A binder for the competence protein ComEA, here a sequence from unclassified Gammaproteobacteria that may represent a single domain, faces a surface crowded with charge. Glutamates and aspartates lie beside lysines on its helices and along a neighboring loop and strand. Such groups are well served by water, so a partner that covers them must replace their hydrogen bonds while finding what nonpolar contact it can along their carbon stems.

The target sequence is: MQVADNSMSGSDQTAMESAKVNVNKATVKELMKVKGMSAAKARAMVAYRKKHGDFKSLDDMKNVKGFKKMTDEQMKEMQDQLTVE

The starting binder is a nanobody (VHH): QVQLVESGGGLVQAGGSLRLSCAASGFTDPVWRMEWYRQAPGKEREGVALITRLGHGTRYADSVKGRFTISRDNAKNTVYLQMNSLKPEDTAVYYCNVVVEIGKNEYVNYWGQGTQVTVSA

Folding the sequences together gives this model.
Amino acid sequence: MQVADNSMSGSDQTAMESAKVNVNKATVKELMKVKGMSAAKARAMVAYRKKHGDFKSLDDMKNVKGFKKMTDEQMKEMQDQLTVE
Amino acid sequence: QVQLVESGGGLVQAGGSLRLSCAASGFTDPVWRMEWYRQAPGKEREGVALITRLGHGTRYADSVKGRFTISRDNAKNTVYLQMNSLKPEDTAVYYCNVVVEIGKNEYVNYWGQGTQVTVSA
């Protein structure tokens, strides 16, 4: 029996080297491998972090050009593939 | 109380197939990201496959891509890992992991106890 021992902000205590994409380190090409991430959205993500600094959380994605029109479902589906750390 | 129970492991010859299941109970929100990890003797635990909370996205480790398929049945709160073309290097304890968003930028990880998969040459 295991029960989660704490809350974790945007990170995974167990490494999954090739599964999640780090939004603060990924190239446009790497971001495009994420389901739902168009080339335009990937470029906007990189532009955003260059202008505003690293994403502090995935919630910051709502401020990226082209992301405001996504439904909550689309956003959450994309965020499940991403990490800030 | 949240519980994850893995099943479907066992001994299989190289080239064979197994299907792992992870039944989740005690969750109030049926929409969660679900993952499979594995740990071989003397190695660090590694991520194998991930499926998004609505099941629209999947991701795989390069070592299993094309051979393993993750899926979920939200009505049963169960995640599956179909493992085909198994190799001796796939031998490991396989763990189910469920990640739940419990607040803005707050996540909780739940882990199962693991199920052994052994692939003989």

The structures here are models, and every effect on binding is a prediction drawn from them rather than a measurement. Residues are numbered sequentially along each chain, not by an antibody scheme.

At the start, the binder's CDR2 loop lies against the target helix bearing Glu73, Lys76, Glu77, Asp80 and Gln81. Arg33 of CDR1 forms a salt bridge with target Asp80, and binder Arg59 hydrogen-bonds to the target backbone at Ala19 and Lys33.

## Round 1: K104R

Lys104, in the binder's CDR3, sits near the like charge of target Lys62. The swap K104R is predicted to be tolerated, with no real change in binding. The arginine rests against target Asp59 and forms a salt bridge with it, but the pair may only repay the cost of shedding water. The starting sequence remains the best design so far.

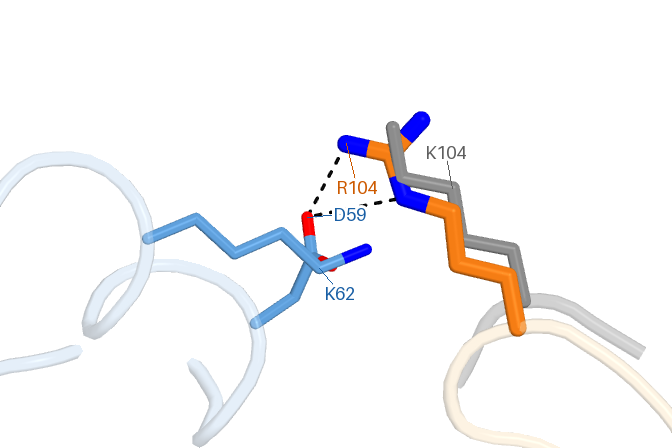
K104R near target Asp59 and Lys62, with the old side chain gray, the new one orange and the target's residues blue. These views use one predicted model apiece and draw its polar contacts as dashes; the discussion ignores those that don't recur across predictions.

## Round 2: L50N/E106A

Leu50 of CDR2 leans on target Lys20, while Glu106 of CDR3 has no lasting contact. Together, L50N/E106A is predicted to be severely damaging, and the binder no longer has a reliable placement. Lost nonpolar contact with the lysine's stem is a plausible cause, though the two swaps cannot be separated.

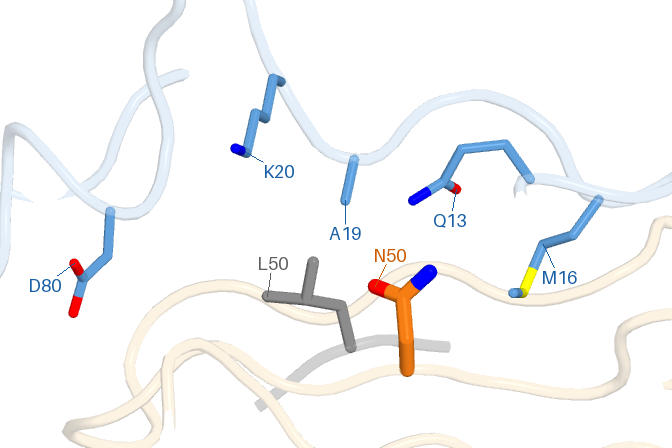
L50N with target Met16, Ala19, Lys20 and Asp80.

## Round 3: R53W

R53W replaces a CDR2 arginine that forms a salt bridge with target Asp80, lies against Lys76 despite their like charges, and makes backbone hydrogen bonds to Glu77 and Asp80. The swap is predicted to be highly damaging, leaving no dependable model of the complex. An indole cannot pair its charge with aspartate, and its bulk may add to the difficulty.

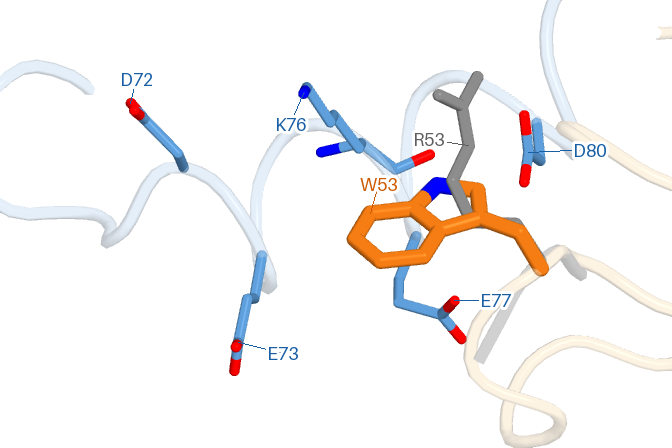
R53W laid onto the earlier pose, among target Glu73, Lys76, Glu77 and Asp80.

## Round 4: G47R

Framework Gly47 only grazes target Ala15. Giving it a long, charged side chain through G47R is predicted to be very damaging. No clear binding arrangement emerges, perhaps because arginine needs room that the target's loop would otherwise occupy.

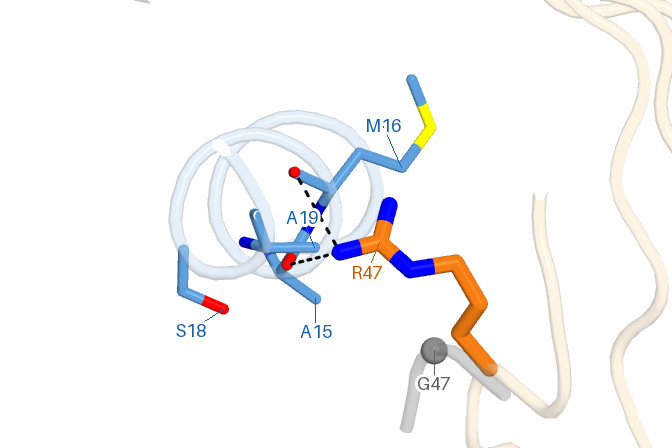
G47R beside target Ala15, Met16, Ser18 and Ala19.

## Round 5: R53G

R53G removes the binder side chain that lies along target Lys76 and pairs with Asp80. This is predicted to be damaging, though less so than tryptophan, and the docking becomes uncertain. Glycine cannot crowd anything, which suggests that the arginine's own contacts matter, although a more flexible loop could also contribute.

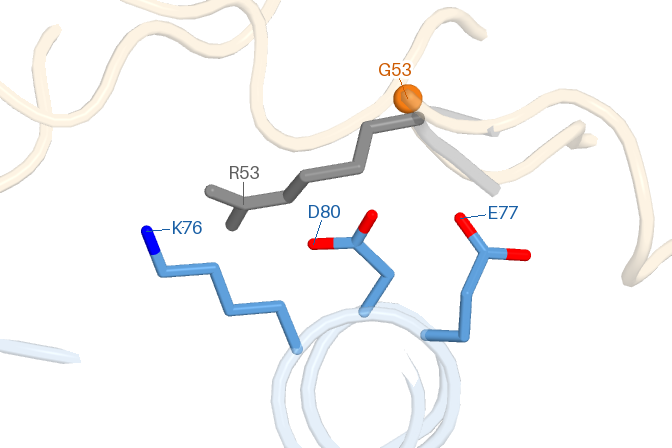
R53G laid onto the earlier pose, with target Lys76, Glu77 and Asp80.

## Round 6: R53K

With R53K, the binder residue facing target Asp80 and Lys76 keeps its positive charge but exchanges a guanidinium for an amine. The swap is predicted to be damaging, and its contacts cannot be read with confidence. Charge alone seems insufficient: arginine's reach and its flat array of hydrogen-bond donors probably suit the carboxylate better than lysine, glycine or tryptophan can. Arg53 stays.

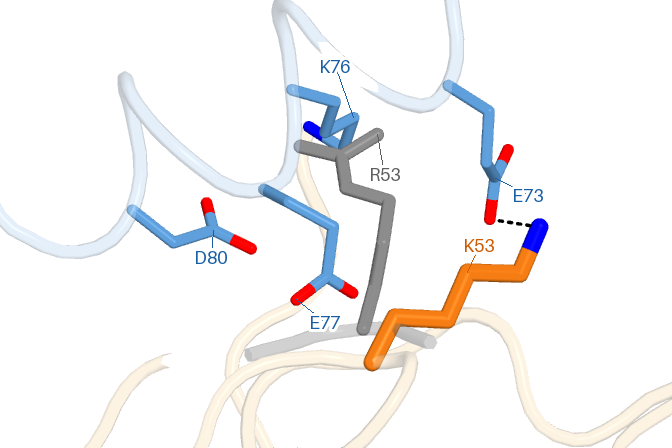
R53K with target Glu73, Lys76, Glu77 and Asp80.

## Round 7: T52I/E106Q

Thr52 of CDR2 hydrogen-bonds to target Glu77 and nestles against Asp80 and Gln81, whereas binder Glu106 has no steady partner. The pair T52I/E106Q is predicted to be strongly damaging, with no settled pose. Isoleucine puts a larger group with no hydroxyl among polar residues, which is the likelier cause, but the second swap may share the blame.

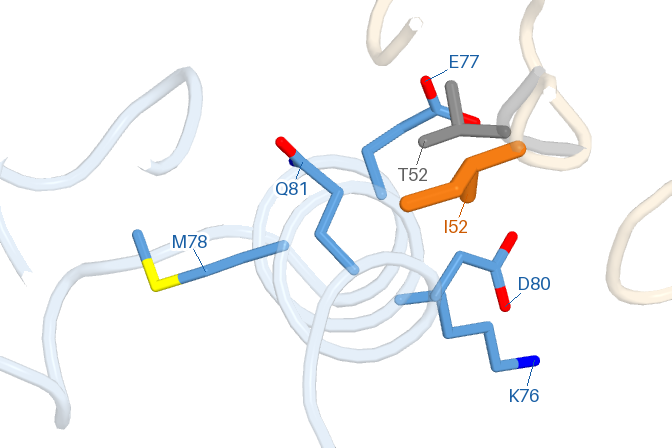
T52I laid onto the earlier pose, near target Glu77, Asp80 and Gln81.

## Round 8: L50H

L50H changes only the binder leucine that rests on target Lys20. Histidine here is predicted to be damaging, and the complex is poorly defined. As with asparagine earlier, a polar group may be a poor substitute for an aliphatic one against the lysine's methylene groups.

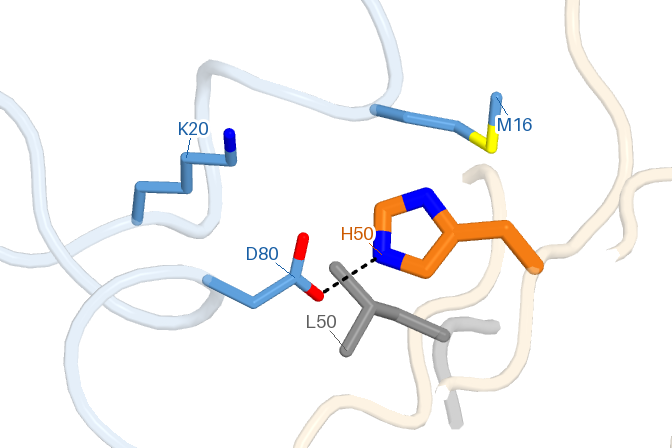
L50H with target Met16, Lys20 and Asp80.

## Round 9: L54D

Leu54 of CDR2 lies across target Glu73 and Glu77, and its backbone hydrogen-bonds to Glu77. L54D is predicted to be severely damaging. No trustworthy pose remains, and the likely reason is that a carboxylate between two glutamates brings repulsion while giving up nonpolar contact.

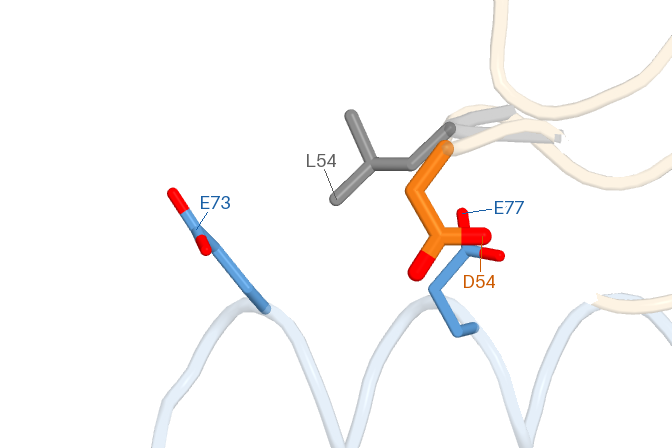
L54D laid onto the earlier pose, beside target Glu73 and Glu77.

## Round 10: V48D/Y107Q

Framework Val48 makes no consistent contact, and Tyr107 of CDR3 just brushes target Asn6. V48D/Y107Q is predicted to be tolerated, leaving binding about level. Asp48 lightly meets target Met16, and Gln107 has no regular partner. Elsewhere, binder Glu35 settles against Met16 and binder Tyr37 against Ala15. These added contacts bring no evident net benefit, and neither swap is kept.

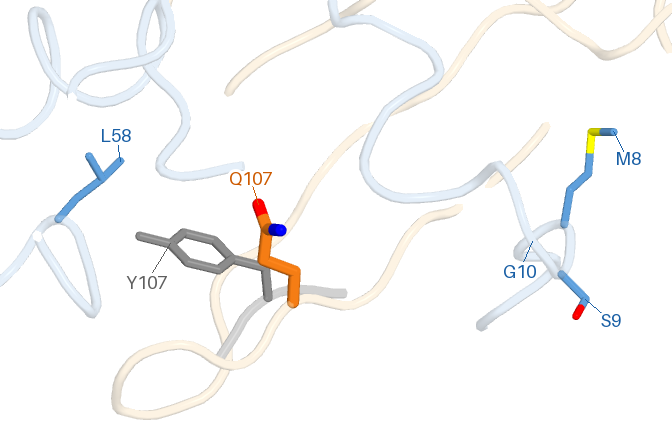
Y107Q with target Met8, Ser9, Gly10 and Leu58.

## Round 11: A49K

A49K alters a framework alanine just before CDR2 that has no stable contact with the target. It is predicted to be very damaging, and the binder's position becomes unclear. Lost contacts cannot explain this. The side chain at this position usually points into a nanobody's core, where a long, charged lysine could disturb the support for the loop.

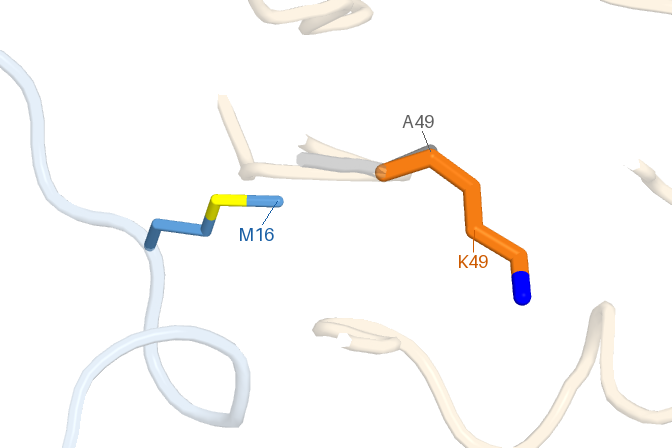
A49K laid onto the earlier pose, with target Met16.

## Round 12: T52S/Y107R

T52S/Y107R changes the binder threonine that hydrogen-bonds to target Glu77 and the tyrosine that skims Asn6. The combination is predicted to be tolerated, with little effect either way, and is not carried forward.

Ser52 keeps the hydrogen bond and the contact with Asp80 but loses Gln81, while Arg107 finds no steady partner. Binder His56 gains a hydrogen bond to Glu77, and binder Glu35 and Tyr37 again meet target Met16 and Ala15. Set beside the isoleucine variant, this suggests that the hydroxyl at position 52 matters more than the methyl.

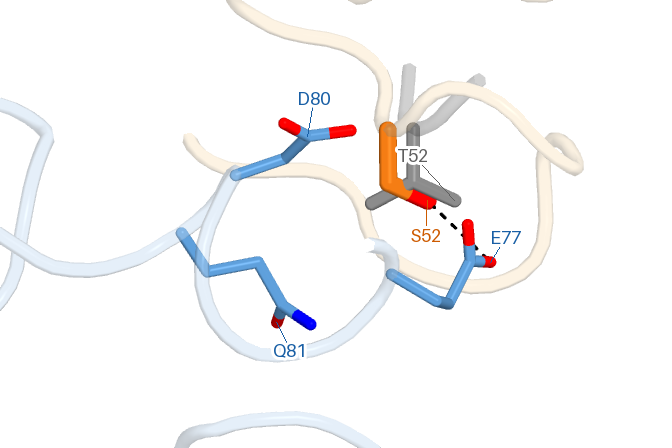
T52S with target Glu77, Asp80 and Gln81.

## Round 13: L54V

L54V shortens the binder side chain spanning target Glu73 and Glu77 while keeping it nonpolar. The change is predicted to be highly damaging, and no convincing complex forms in the model. Hydrophobic character is apparently not enough, since valine branches close to the backbone and may fall short of the glutamate stems.

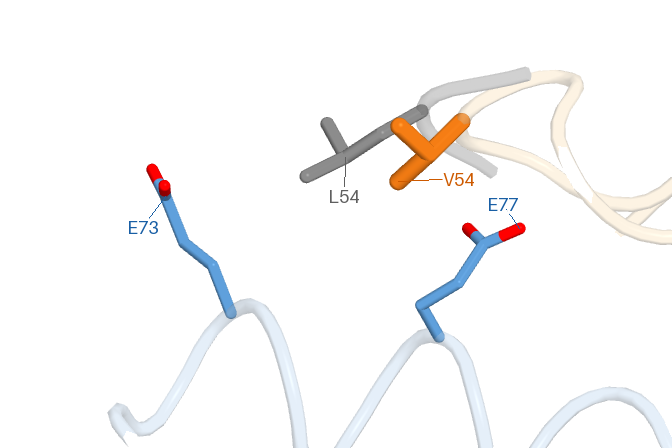
L54V beside target Glu73 and Glu77.

## Round 14: E46I/L54F

Framework Glu46 has no persistent target contact, and binder Leu54 covers target Glu73 and Glu77. E46I/L54F is predicted to be strongly advantageous and becomes the best design so far.

The pose shifts. Ile46 now lies against target Met16 and Glu17, binder Ala61 also reaches Glu17, and Phe54 keeps the leucine's contacts, including the backbone hydrogen bond. Removing a negative charge may let the framework approach Glu17, and a phenyl ring may cover the helix's glutamate stems more fully. Because the swaps arrive together, neither can claim the gain alone.

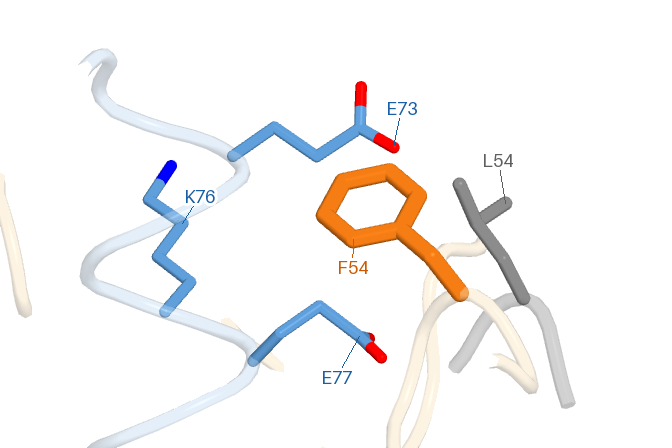
L54F with the old binder laid onto the new pose, near target Glu73, Lys76 and Glu77.

## Round 15: F54L/G55E

F54L/G55E restores leucine over target Glu73 and Glu77 and replaces the neighboring binder glycine, which has only a glancing contact with Glu77. The result is predicted to be severely damaging, with no reliable docking. Leucine supports a pose in the starting design, so suspicion falls on the new carboxylate beside an acidic helix. The round does not isolate the value of phenylalanine.

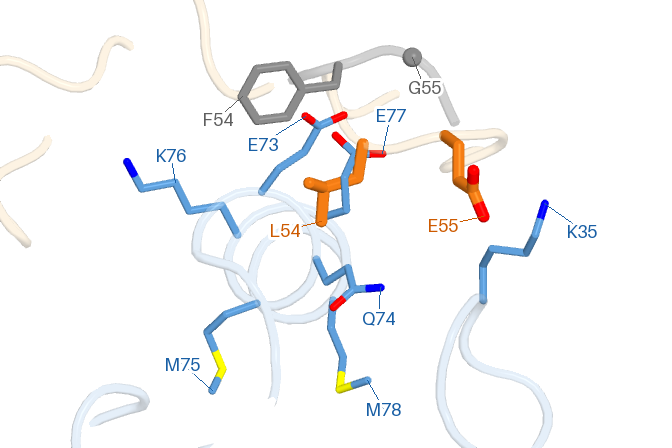
F54L/G55E laid onto the earlier pose, with target Lys35, Glu73, Lys76 and Glu77.

## Round 16: A49V

In the best design so far, framework Ala49 makes faint contact with target Ala19. A49V is predicted to be advantageous and is carried forward. Valine's contact with Ala19 is just as faint, but binder Ala61 gains contact with target Ser18. The effect may be indirect: a modest nonpolar addition could firm up the framework where lysine seems not to fit.

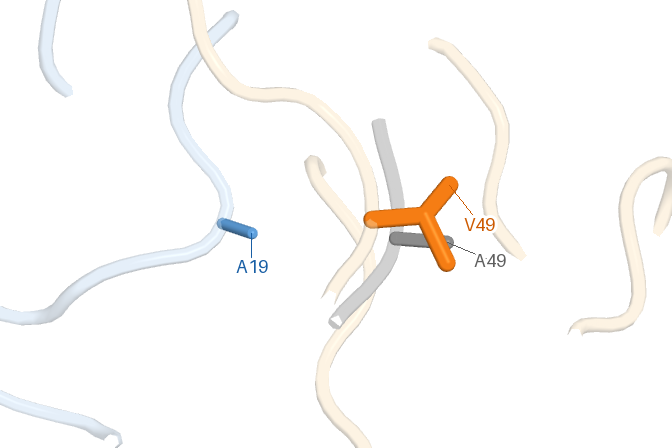
A49V near target Ala19.

## Round 17: F54W

F54W enlarges the binder ring that rests on target Glu73 and Glu77. Tryptophan is predicted to be very damaging, and the model loses its defined pose. The position appears to have a narrow size range, accepting leucine and phenylalanine while valine is too short and tryptophan too large.

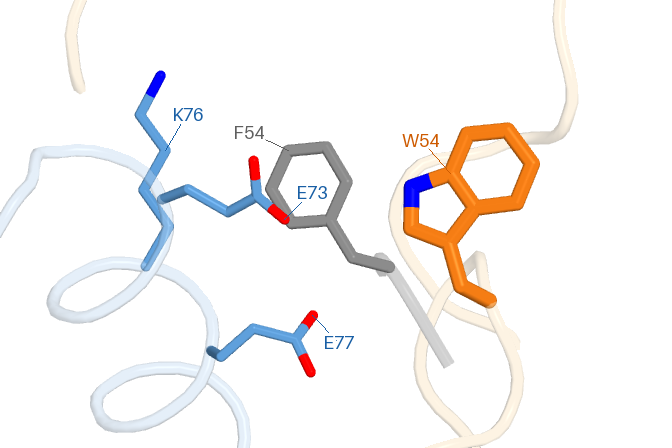
F54W laid onto the earlier pose, with target Glu73, Lys76 and Glu77.

## Round 18: I46L

Binder Ile46 now sits against target Glu17 and Ser18. Moving its branch one carbon outward, as I46L does, is predicted to be strongly damaging. No dependable contacts remain to explain why. Since the two residues are isomers, shape is a likelier cause than size or polarity.

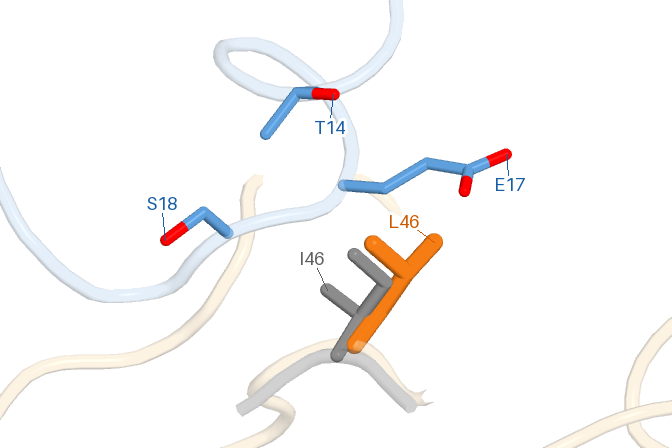
I46L laid onto the earlier pose, with target Thr14, Glu17 and Ser18.

## Round 19: I46T

I46T puts a smaller, hydroxyl-bearing side chain at the same framework position beside target Glu17 and Ser18. It is predicted to be advantageous and gives a new best design so far.

Thr46 both touches Glu17 and hydrogen-bonds to it. Binder Val48 also meets Glu17 and binder Ser63 donates a hydrogen bond to it, although binder Lys104 is again near target Lys62. Threonine shares isoleucine's branching at the beta carbon, which this pose may prefer, and offers the carboxylate a donor where the original glutamate offers a like charge.

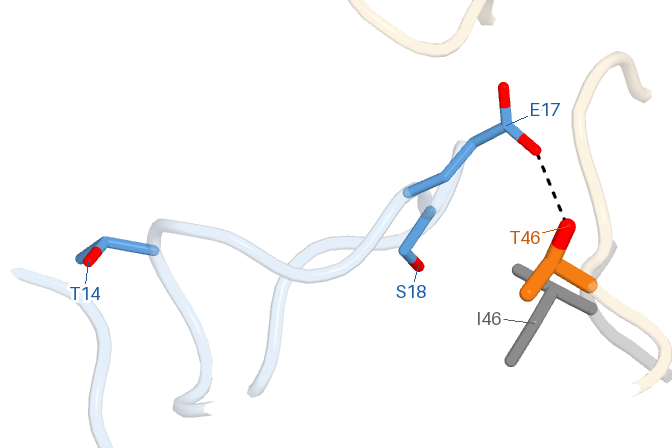
I46T with target Thr14, Glu17 and Ser18.

## What the target asks of a binder

The best design overall carries E46T/A49V/L54F and is predicted to bind far better than the start, with a confidently modeled interface.

Its sequence is: QVQLVESGGGLVQAGGSLRLSCAASGFTDPVWRMEWYRQAPGKERTGVVLITRFGHGTRYADSVKGRFTISRDNAKNTVYLQMNSLKPEDTAVYYCNVVVEIGKNEYVNYWGQGTQVTVSA

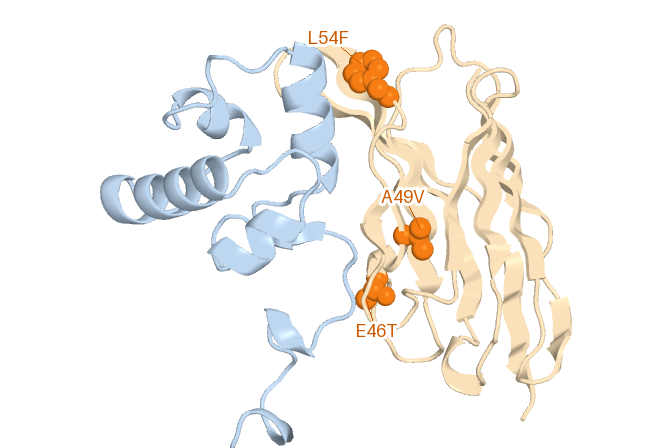
The whole final complex, with the target pale blue, the binder pale orange and the side chains changed by E46T/A49V/L54F as orange spheres.

The predictions favor a CDR2 closely matched to the target's acidic helix. Binder position 53 calls for arginine, which joins Arg33 in pairing with target Asp80. Position 52 suits a small hydroxyl side chain directed at Glu77, and position 54 a nonpolar group of about phenylalanine's size across Glu73 and Glu77. Leucine is preferred at position 50, against target Lys20 and Gln81.

The framework supplies a second contact area around target Glu17, which in the final model takes hydrogen bonds from binder Thr46 and Ser63 and a salt bridge from Arg38. Here the predictions favor threonine at 46, valine at 49 and glycine at 47, whose backbone hydrogen-bonds to that of target Ala19. The swaps tried at CDR3 positions 104 and 107 appear to matter little.

The predictions disfavor acidic residues facing the helix's glutamates, polar replacements for Leu50, long cations at 47 or 49, leucine at 46, and side chains that are too short or too bulky at 54. Even on this highly charged surface, keeping a residue's charge or hydrophobicity does not ensure that predicted binding survives; its shape and hydrogen-bonding groups must also fit.